The binder covers a patch of β-strands and loops, edged by helices, on a DUF1488 family protein from Aquabacterium sp. The middle of this surface is largely hydrophobic, with several arginines around it.

Target sequence: MSFEPYFHDASATVRFWVPSGESGIGAMIGSEILTYCFRGRGDEGEPMKVYTAHRDQIHEAVLKRMAAGAREPVILKRHDLGIVGA

Starting binder sequence: SSAKEELYRRMEEAGEEASQAPTPEERTELYFAAFDIALAYAKGDYAEALRLLKEIEEEYGDRVDGEELIETFEYHIDEAEEYLKILRELQ

This is the structural model for those sequences.
């Protein structure tokens, strides 16, 4: 089972699916995190490329949130990615 | 009745007598939809929240677990409100 990741305009998020055994976990990450927290530049606008480049780290963060008791869809925060402060 | 009351009433009615389970893909889409409804609700756009719910009912019908939909919606309302603050600051 898999979904292609995509950018959801209304929420400004990248939405994706994390494989977990025979199933998966629906999740999303805000474009603000992708643009500013993963080495974004002042001329952002490539959330899908940043997501693809850091996919393994992002998926691991989703799995940690689920282990901590989150409900789907998992909405990642800066803290989930080791990012401190603004 | 208020649009908030109508939204809850319809979510409770969705899948009252579910006859099929959603596929894993459908379940994931239903979870995303619950957050989208929560986000529209947090914006105060109750018409959009109801529109999104109607789309789910039309596409997934008897595969919607109304209780799980409400639980997911309610779990994510606070996150949706926080995310709206982020979106507004980006503008």
């Amino acid at each position: 089972m898999s979904f292609e990741p995509y950018f959801h305009d209304a929420s400004a998020t990248v939405r994706f699916w994390v494989p977990s055994g025979e199933s998966g976990i629906g999740a999303m990450i805000g474009s603000e995190i992708l643009t500013y927290c993963f080495r974004g530049r002042g001329d952002e606008g490539e959330p899908m490329k940043v997501y693809t480049a850091h996919r393994d780290q992002i998926h691991e963060a989703v799995l940690k949130r689920m282990a901590a008791g989150a409900r789907e869809p998992v909405i990642l925060k800066r803290h989930d990615l080791g990012i401190v402060g603004a | 009745s208020s649009a908030k009351e109508e939204l809850y009433r319809r979510m409770e009615e969705a899948g009252e007598e579910a006859s099929q389970a959603p596929t894993p893909e459908e379940r994931t889409e239903l979870y995303f939809a619950a957050f989208d409804i929560a986000l529209a609700y947090a914006k105060g756009d109750y018409a959009e929240a109801l529109r999104l719910l109607k789309e789910i009912e039309e596409e997934y019908g008897d595969r919607v677990d109304g209780e799980e939909l409400i639980e997911t919606f309610e779990y994510h309302i606070d996150e949706a409100e926080e995310y709206l603050k982020i979106l507004r600051e980006l503008q």

None of these binders was made or assayed, and all structures and binding effects are predictions.

The 91-residue minibinder meets the target with helices 2 and 4. From helix 2, Phe32 and Phe35 rest on target Met28 and Pro73, while Asp36 pairs with target Arg15. Helix 4 runs from target Arg71 past Ile75 to Glu32. Each variant is built on the running best, initially this design, and compared with it.

## Variant 1: position 29

Changing glutamate 29 to glutamine in helix 2 gives a better predicted binder. The glutamate only grazes target Phe3, whereas the glutamine hydrogen-bonds to target Tyr6. A neutral amide of similar size may suit this aromatic edge better than a charge does. The edit is carried forward.

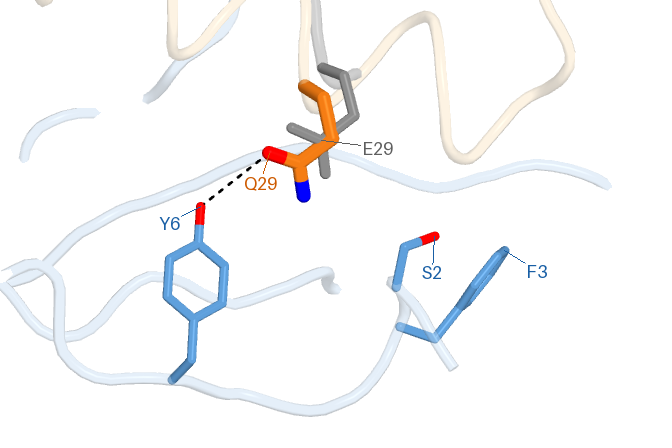
Glutamate 29 to glutamine near target Phe3 and Tyr6, with the old side chain gray, the new one orange and target residues blue. Here and below, any dashes link polar atoms that lie close in one sampled model; the discussion ignores those that don't recur across predictions.

## Variant 2: positions 25 and 32

With glutamate 25 to serine and phenylalanine 32 to methionine, both in helix 2, the modelled interface deteriorates. Serine hardly reaches target Phe3, which the glutamate lies against. Methionine picks up target Trp17 but gives up Tyr6, Ala27 and Met28, so a flexible chain may cover this patch less well than a broad ring. Neither edit is kept.

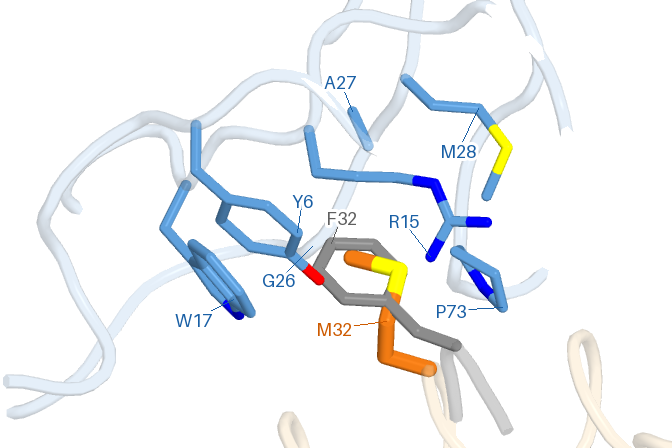
Phenylalanine 32 to methionine among target Tyr6, Arg15, Trp17, Met28 and Pro73.

## Variant 3: positions 36 and 90

Aspartate 36 to glutamate in helix 2, with leucine 90 to proline at the end of helix 4, is predicted to be very harmful. The longer acid keeps the salt bridge to target Arg15, but proline loses the leucine's contact with target Glu32. Proline also lacks the backbone hydrogen that helices use and may fray this end, though either edit could contribute. Both are dropped.

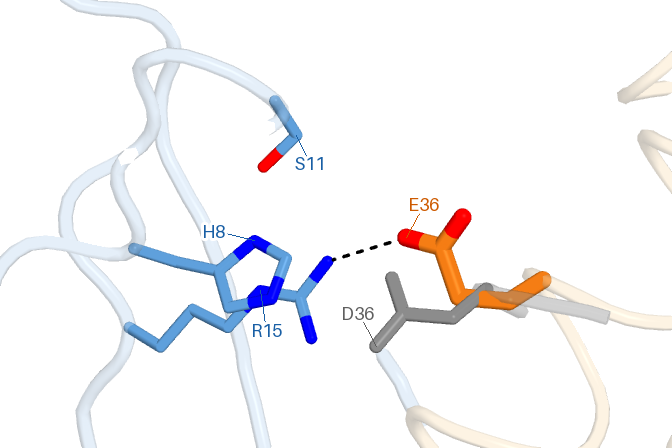
Aspartate 36 to glutamate beside target His8, Ser11 and Arg15.

## Variant 4: position 82

The predicted effect of glutamate 82 to asparagine, in helix 4, is negative. The shorter, neutral side chain loses the salt bridge to target Lys77, which plausibly explains the result. Farther away, binder Gln29 also loses its hydrogen bond. The running best is unchanged.

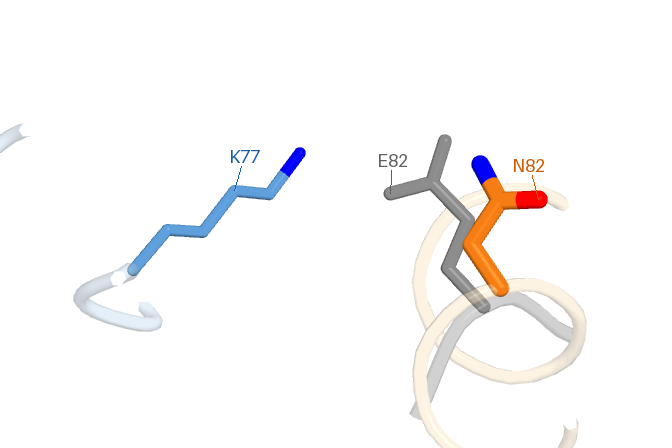
Glutamate 82 to asparagine beside target Lys77.

## Variant 5: positions 32 and 79

Combining phenylalanine 32 to aspartate with glutamate 79 to tyrosine yields a far poorer predicted binder, which is discarded. It cannot be placed reliably on the target, so only the old contacts offer clues. A charge replaces the ring covering target Met28 and Pro73, and helix 4 loses the acid that pairs with target Arg65 and Lys77. Either could be costly.

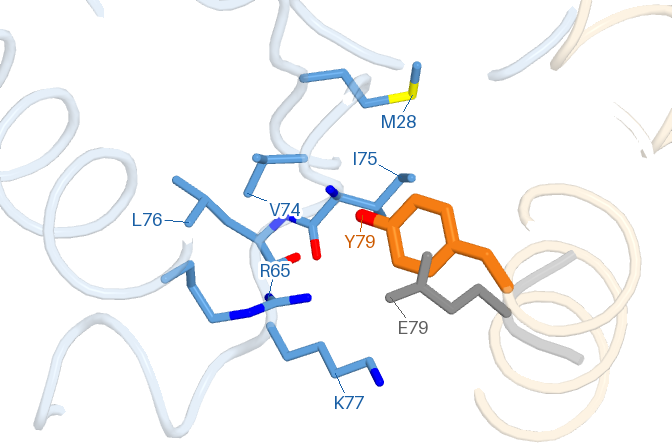
Glutamate 79 to tyrosine, overlaid on the earlier design's pose, near target Arg65, Ile75 and Lys77.

## Variant 6: positions 25 and 83

After glutamate 25 to arginine and tyrosine 83 to alanine, the modelled interface deteriorates sharply. Arginine only brushes target Met1 and Phe3. On helix 4, the tyrosine lies against target Ser11, Thr13 and Gly30 and hydrogen-bonds to the backbone of Ser11 and Ala12. Alanine does none of this and probably leaves a gap. Neither edit stays.

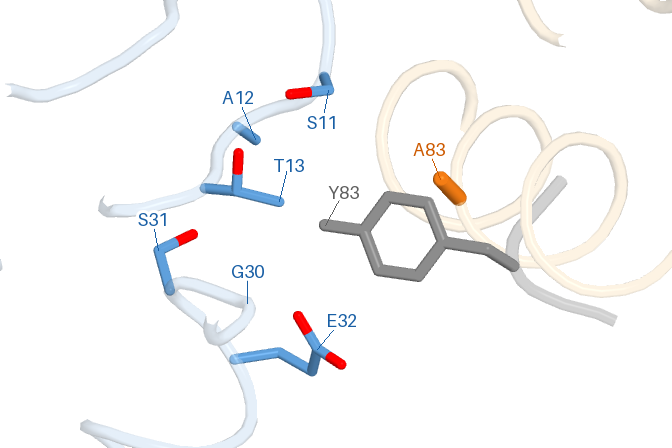
Tyrosine 83 to alanine near target Ser11, Ala12, Thr13 and Gly30.

## Variant 7: position 72

Threonine 72 to tyrosine, in helix 4, is predicted to be harmful and is not kept. The threonine skims the target loop from Arg71 to Pro73, while the tyrosine settles against Arg71. However, binder His76 loses its hydrogen bond to the backbone of target Pro73, suggesting that the added bulk disturbs a neighbour's fit.

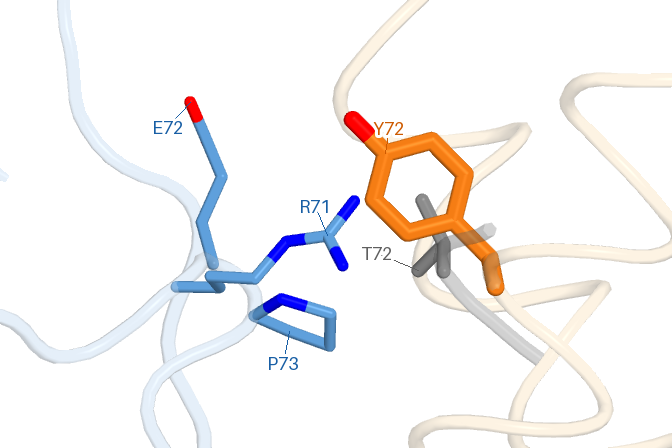
Threonine 72 to tyrosine beside target Arg71, Glu72 and Pro73.

## Variant 8: positions 75 and 76

Tyrosine 75 to leucine and histidine 76 to phenylalanine, both in helix 4, make a poorer predicted binder. Leucine still touches target Arg71, and phenylalanine Pro73 and Ile75. Neither side chain can hydrogen-bond, though, and the bonds to the target backbone at Arg71 and Pro73 disappear. This loop seems to favor polar partners, and the running best stands.

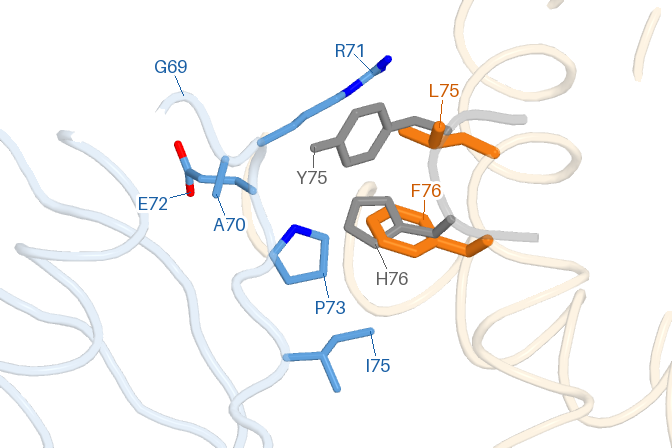
Tyrosine 75 to leucine and histidine 76 to phenylalanine along target Arg71, Pro73 and Ile75.

## Variant 9: positions 35 and 79

Together, phenylalanine 35 to tyrosine and glutamate 79 to asparagine have a negative predicted effect. The new ring keeps target Met28 and Ile75 and adds Pro73. Asparagine rests on target Ile75 but forfeits the salt bridges to Arg65 and Lys77, making the lost charge the likelier cause. Both edits are set aside.

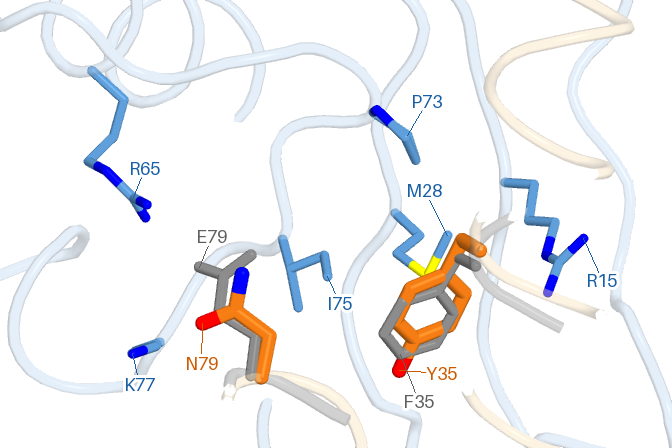
Phenylalanine 35 to tyrosine and glutamate 79 to asparagine near target Met28, Arg65, Ile75 and Lys77.

## Variant 10: positions 29 and 36

Glutamine 29 to isoleucine with aspartate 36 to threonine produces a much poorer predicted binder. Isoleucine cannot keep the hydrogen bond to target Tyr6, and threonine offers target Arg15 a hydrogen bond in place of a salt bridge. Other variants lose the Tyr6 bond at smaller cost, which hints that the charge at 36 matters. Neither edit is retained.

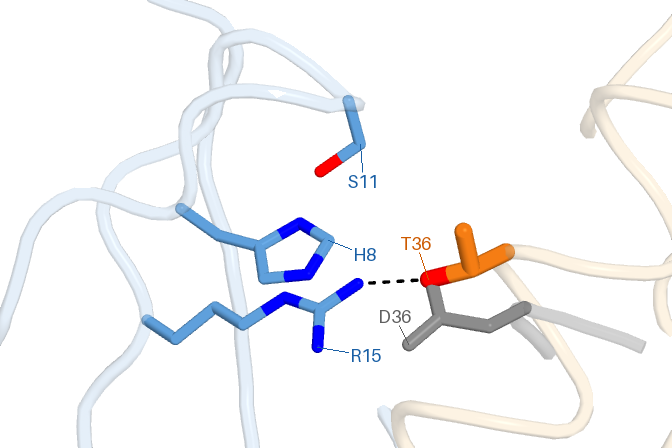
Aspartate 36 to threonine beside target His8, Ser11 and Arg15.

## Variant 11: positions 27 and 90

Changing arginine 27 to phenylalanine and leucine 90 to phenylalanine is predicted to be harmful. Phe90 keeps target Glu32 and adds Tyr36. On helix 2, however, Phe27 finds no lasting partner, whereas the arginine pairs with target Glu72 and bonds to the backbone of Gly24. The polar losses may outweigh the added packing, and the pair is dropped.

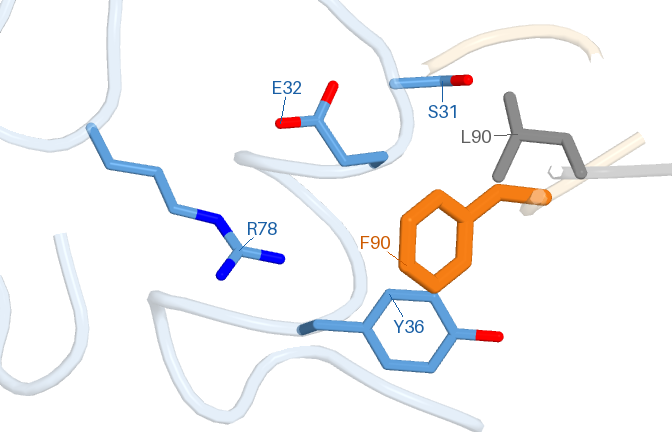
Leucine 90 to phenylalanine near target Glu32, Tyr36 and Arg78.

## Variant 12: positions 75 and 86

With tyrosine 75 to glutamate and isoleucine 86 to glutamate, both in helix 4, the modelled interface improves. Glu75 trades a hydrogen bond to the backbone of target Arg71 for a salt bridge with its side chain. Where Ile86 touches target Glu32, Glu86 lies against Ile33, Lys77 and Arg78, engaging Arg78 through both its charge and its backbone.

Nearby, binder Glu89 also pairs with target Arg78, and binder Tyr83 and Leu90 reach target Ile33. Matching this basic patch appears to seat the helix end more fully, although the edits are not tested separately. Both enter the running best.

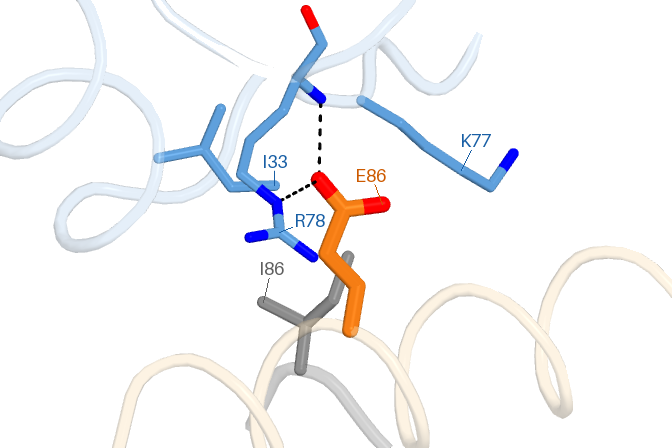
Isoleucine 86 to glutamate near target Ile33, Lys77 and Arg78, with the earlier binder overlaid on the variant's pose.

## Variant 13: position 82

Glutamate 82 to asparagine comes up again, and here it is predicted to be harmless, though without benefit. Glu82 now only grazes target Lys77, so there is no salt bridge to lose, unlike in variant 4. The cost of an edit evidently can depend on the surrounding design. It is not adopted.

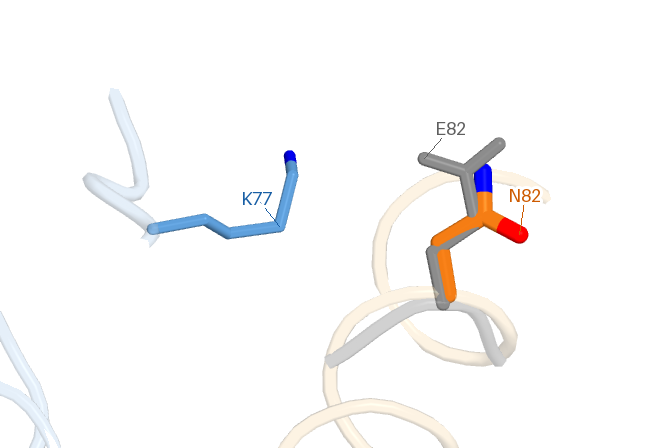
Glutamate 82 to asparagine next to target Lys77.

## Variant 14: positions 79 and 90

For glutamate 79 to isoleucine with leucine 90 to glutamine, the predicted effect is strongly negative. Isoleucine keeps target Ile75 but cannot pair with Arg65 or Lys77. Glutamine retains target Tyr36 and Arg78 while losing Glu32 and Ile33. Binder Glu86 also loses its salt bridge, suggesting that helix 4 loosens along this stretch. Both edits are discarded.

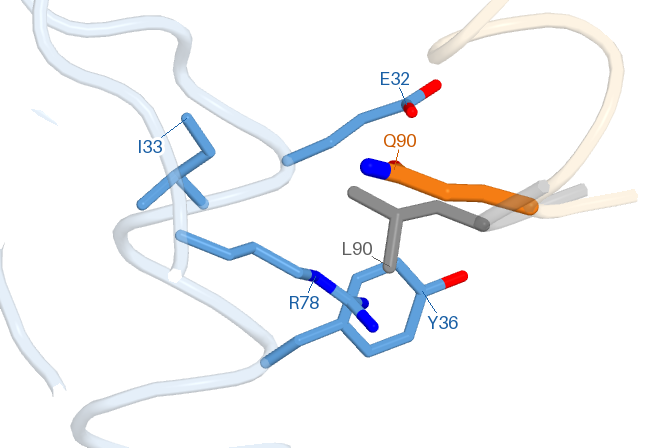
Leucine 90 to glutamine among target Glu32, Ile33, Tyr36 and Arg78.

## Variant 15: positions 53 and 66

Leucine 53 to alanine in helix 3 and glycine 66 to valine in helix 4 leave predicted binding about the same. Neither position holds a contact with the target before or after, which fits the neutral result. The running best stays as it is.

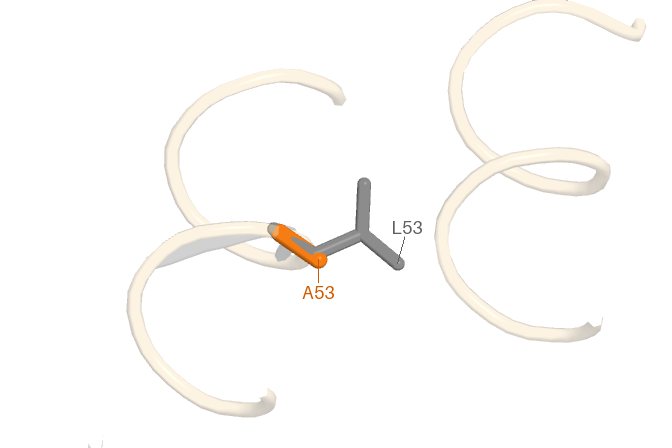
Leucine 53 to alanine, with no target residue near enough to show.

## Variant 16: positions 75 and 82

Changing glutamate 75 to tyrosine, its starting identity, and glutamate 82 to leucine is predicted to be helpful. Tyrosine stays against target Arg71 without the salt bridge, and leucine, like the glutamate it replaces, only skims target Lys77. Binder His76 gains contact with target Ile75, but these changes do not clearly explain the improvement. Both edits are carried forward.

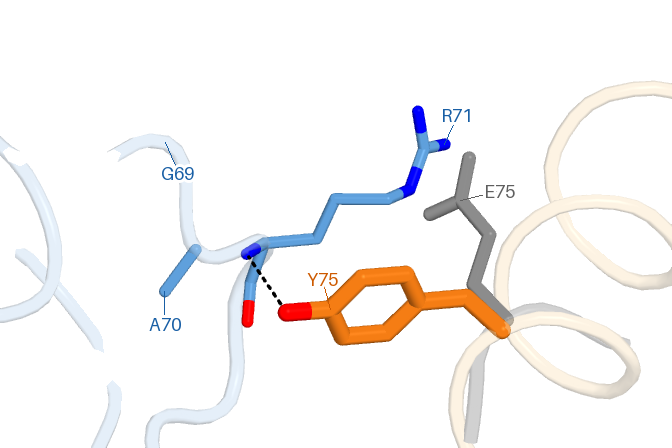
Glutamate 75 to tyrosine beside target Gly69, Ala70 and Arg71.

## Variant 17: positions 32 and 36

Phenylalanine 32 to leucine plus aspartate 36 to lysine gives a far poorer predicted binder, with no dependable placement on the target. Leucine probably covers less of the central patch than the ring does, and lysine would face target Arg15 with a like charge where aspartate forms a salt bridge. Neither edit is kept.

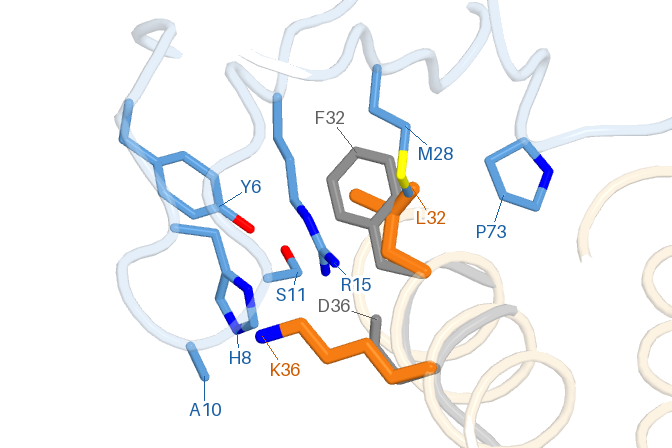
Phenylalanine 32 to leucine and aspartate 36 to lysine, overlaid on the earlier design's pose, near target Tyr6, Arg15, Met28 and Pro73.

## The overall best design

Variant 16 is the overall best, and a far better predicted binder than the start. It carries glutamate 29 to glutamine, glutamate 82 to leucine and isoleucine 86 to glutamate, and its interface is modelled with confidence.

Final binder sequence: SSAKEELYRRMEEAGEEASQAPTPEERTQLYFAAFDIALAYAKGDYAEALRLLKEIEEEYGDRVDGEELIETFEYHIDEAELYLKELRELQ

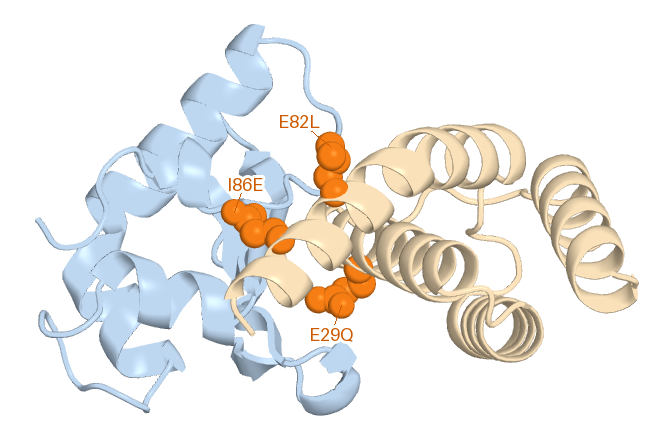
The final complex, with the target pale blue, the binder pale orange and side chains that differ from the start as orange spheres.

## What this target wants

On helix 2, the predictions favor aromatic rings over the hydrophobic centre, with Phe32 spanning target Trp17, Met28 and Pro73 and Phe35 beside it. Complementary charges flank them: Asp36 for target Arg15, and Arg27 for target Glu72. Glutamine is favored over glutamate at 29, although its hydrogen bond is not among the final contacts.

On helix 4, they favor Tyr75 and a hydrogen-bonding His76 against the target loop, and large side chains such as Tyr83 and Leu90 near target Ile33. Acids suit the basic rim, with Glu79 facing target Arg65 and Lys77, and Glu86 and Glu89 facing target Arg78.

Most of these preferences are inferred from paired edits. Within that limit, the predictions argue against replacing the binder's ring at 32, removing the negative charge at 36 or 79, shrinking 83, adding bulk at 72, or putting proline at 90. Extra packing is not favored when it comes at the cost of established salt bridges or hydrogen bonds to the target backbone around the central patch.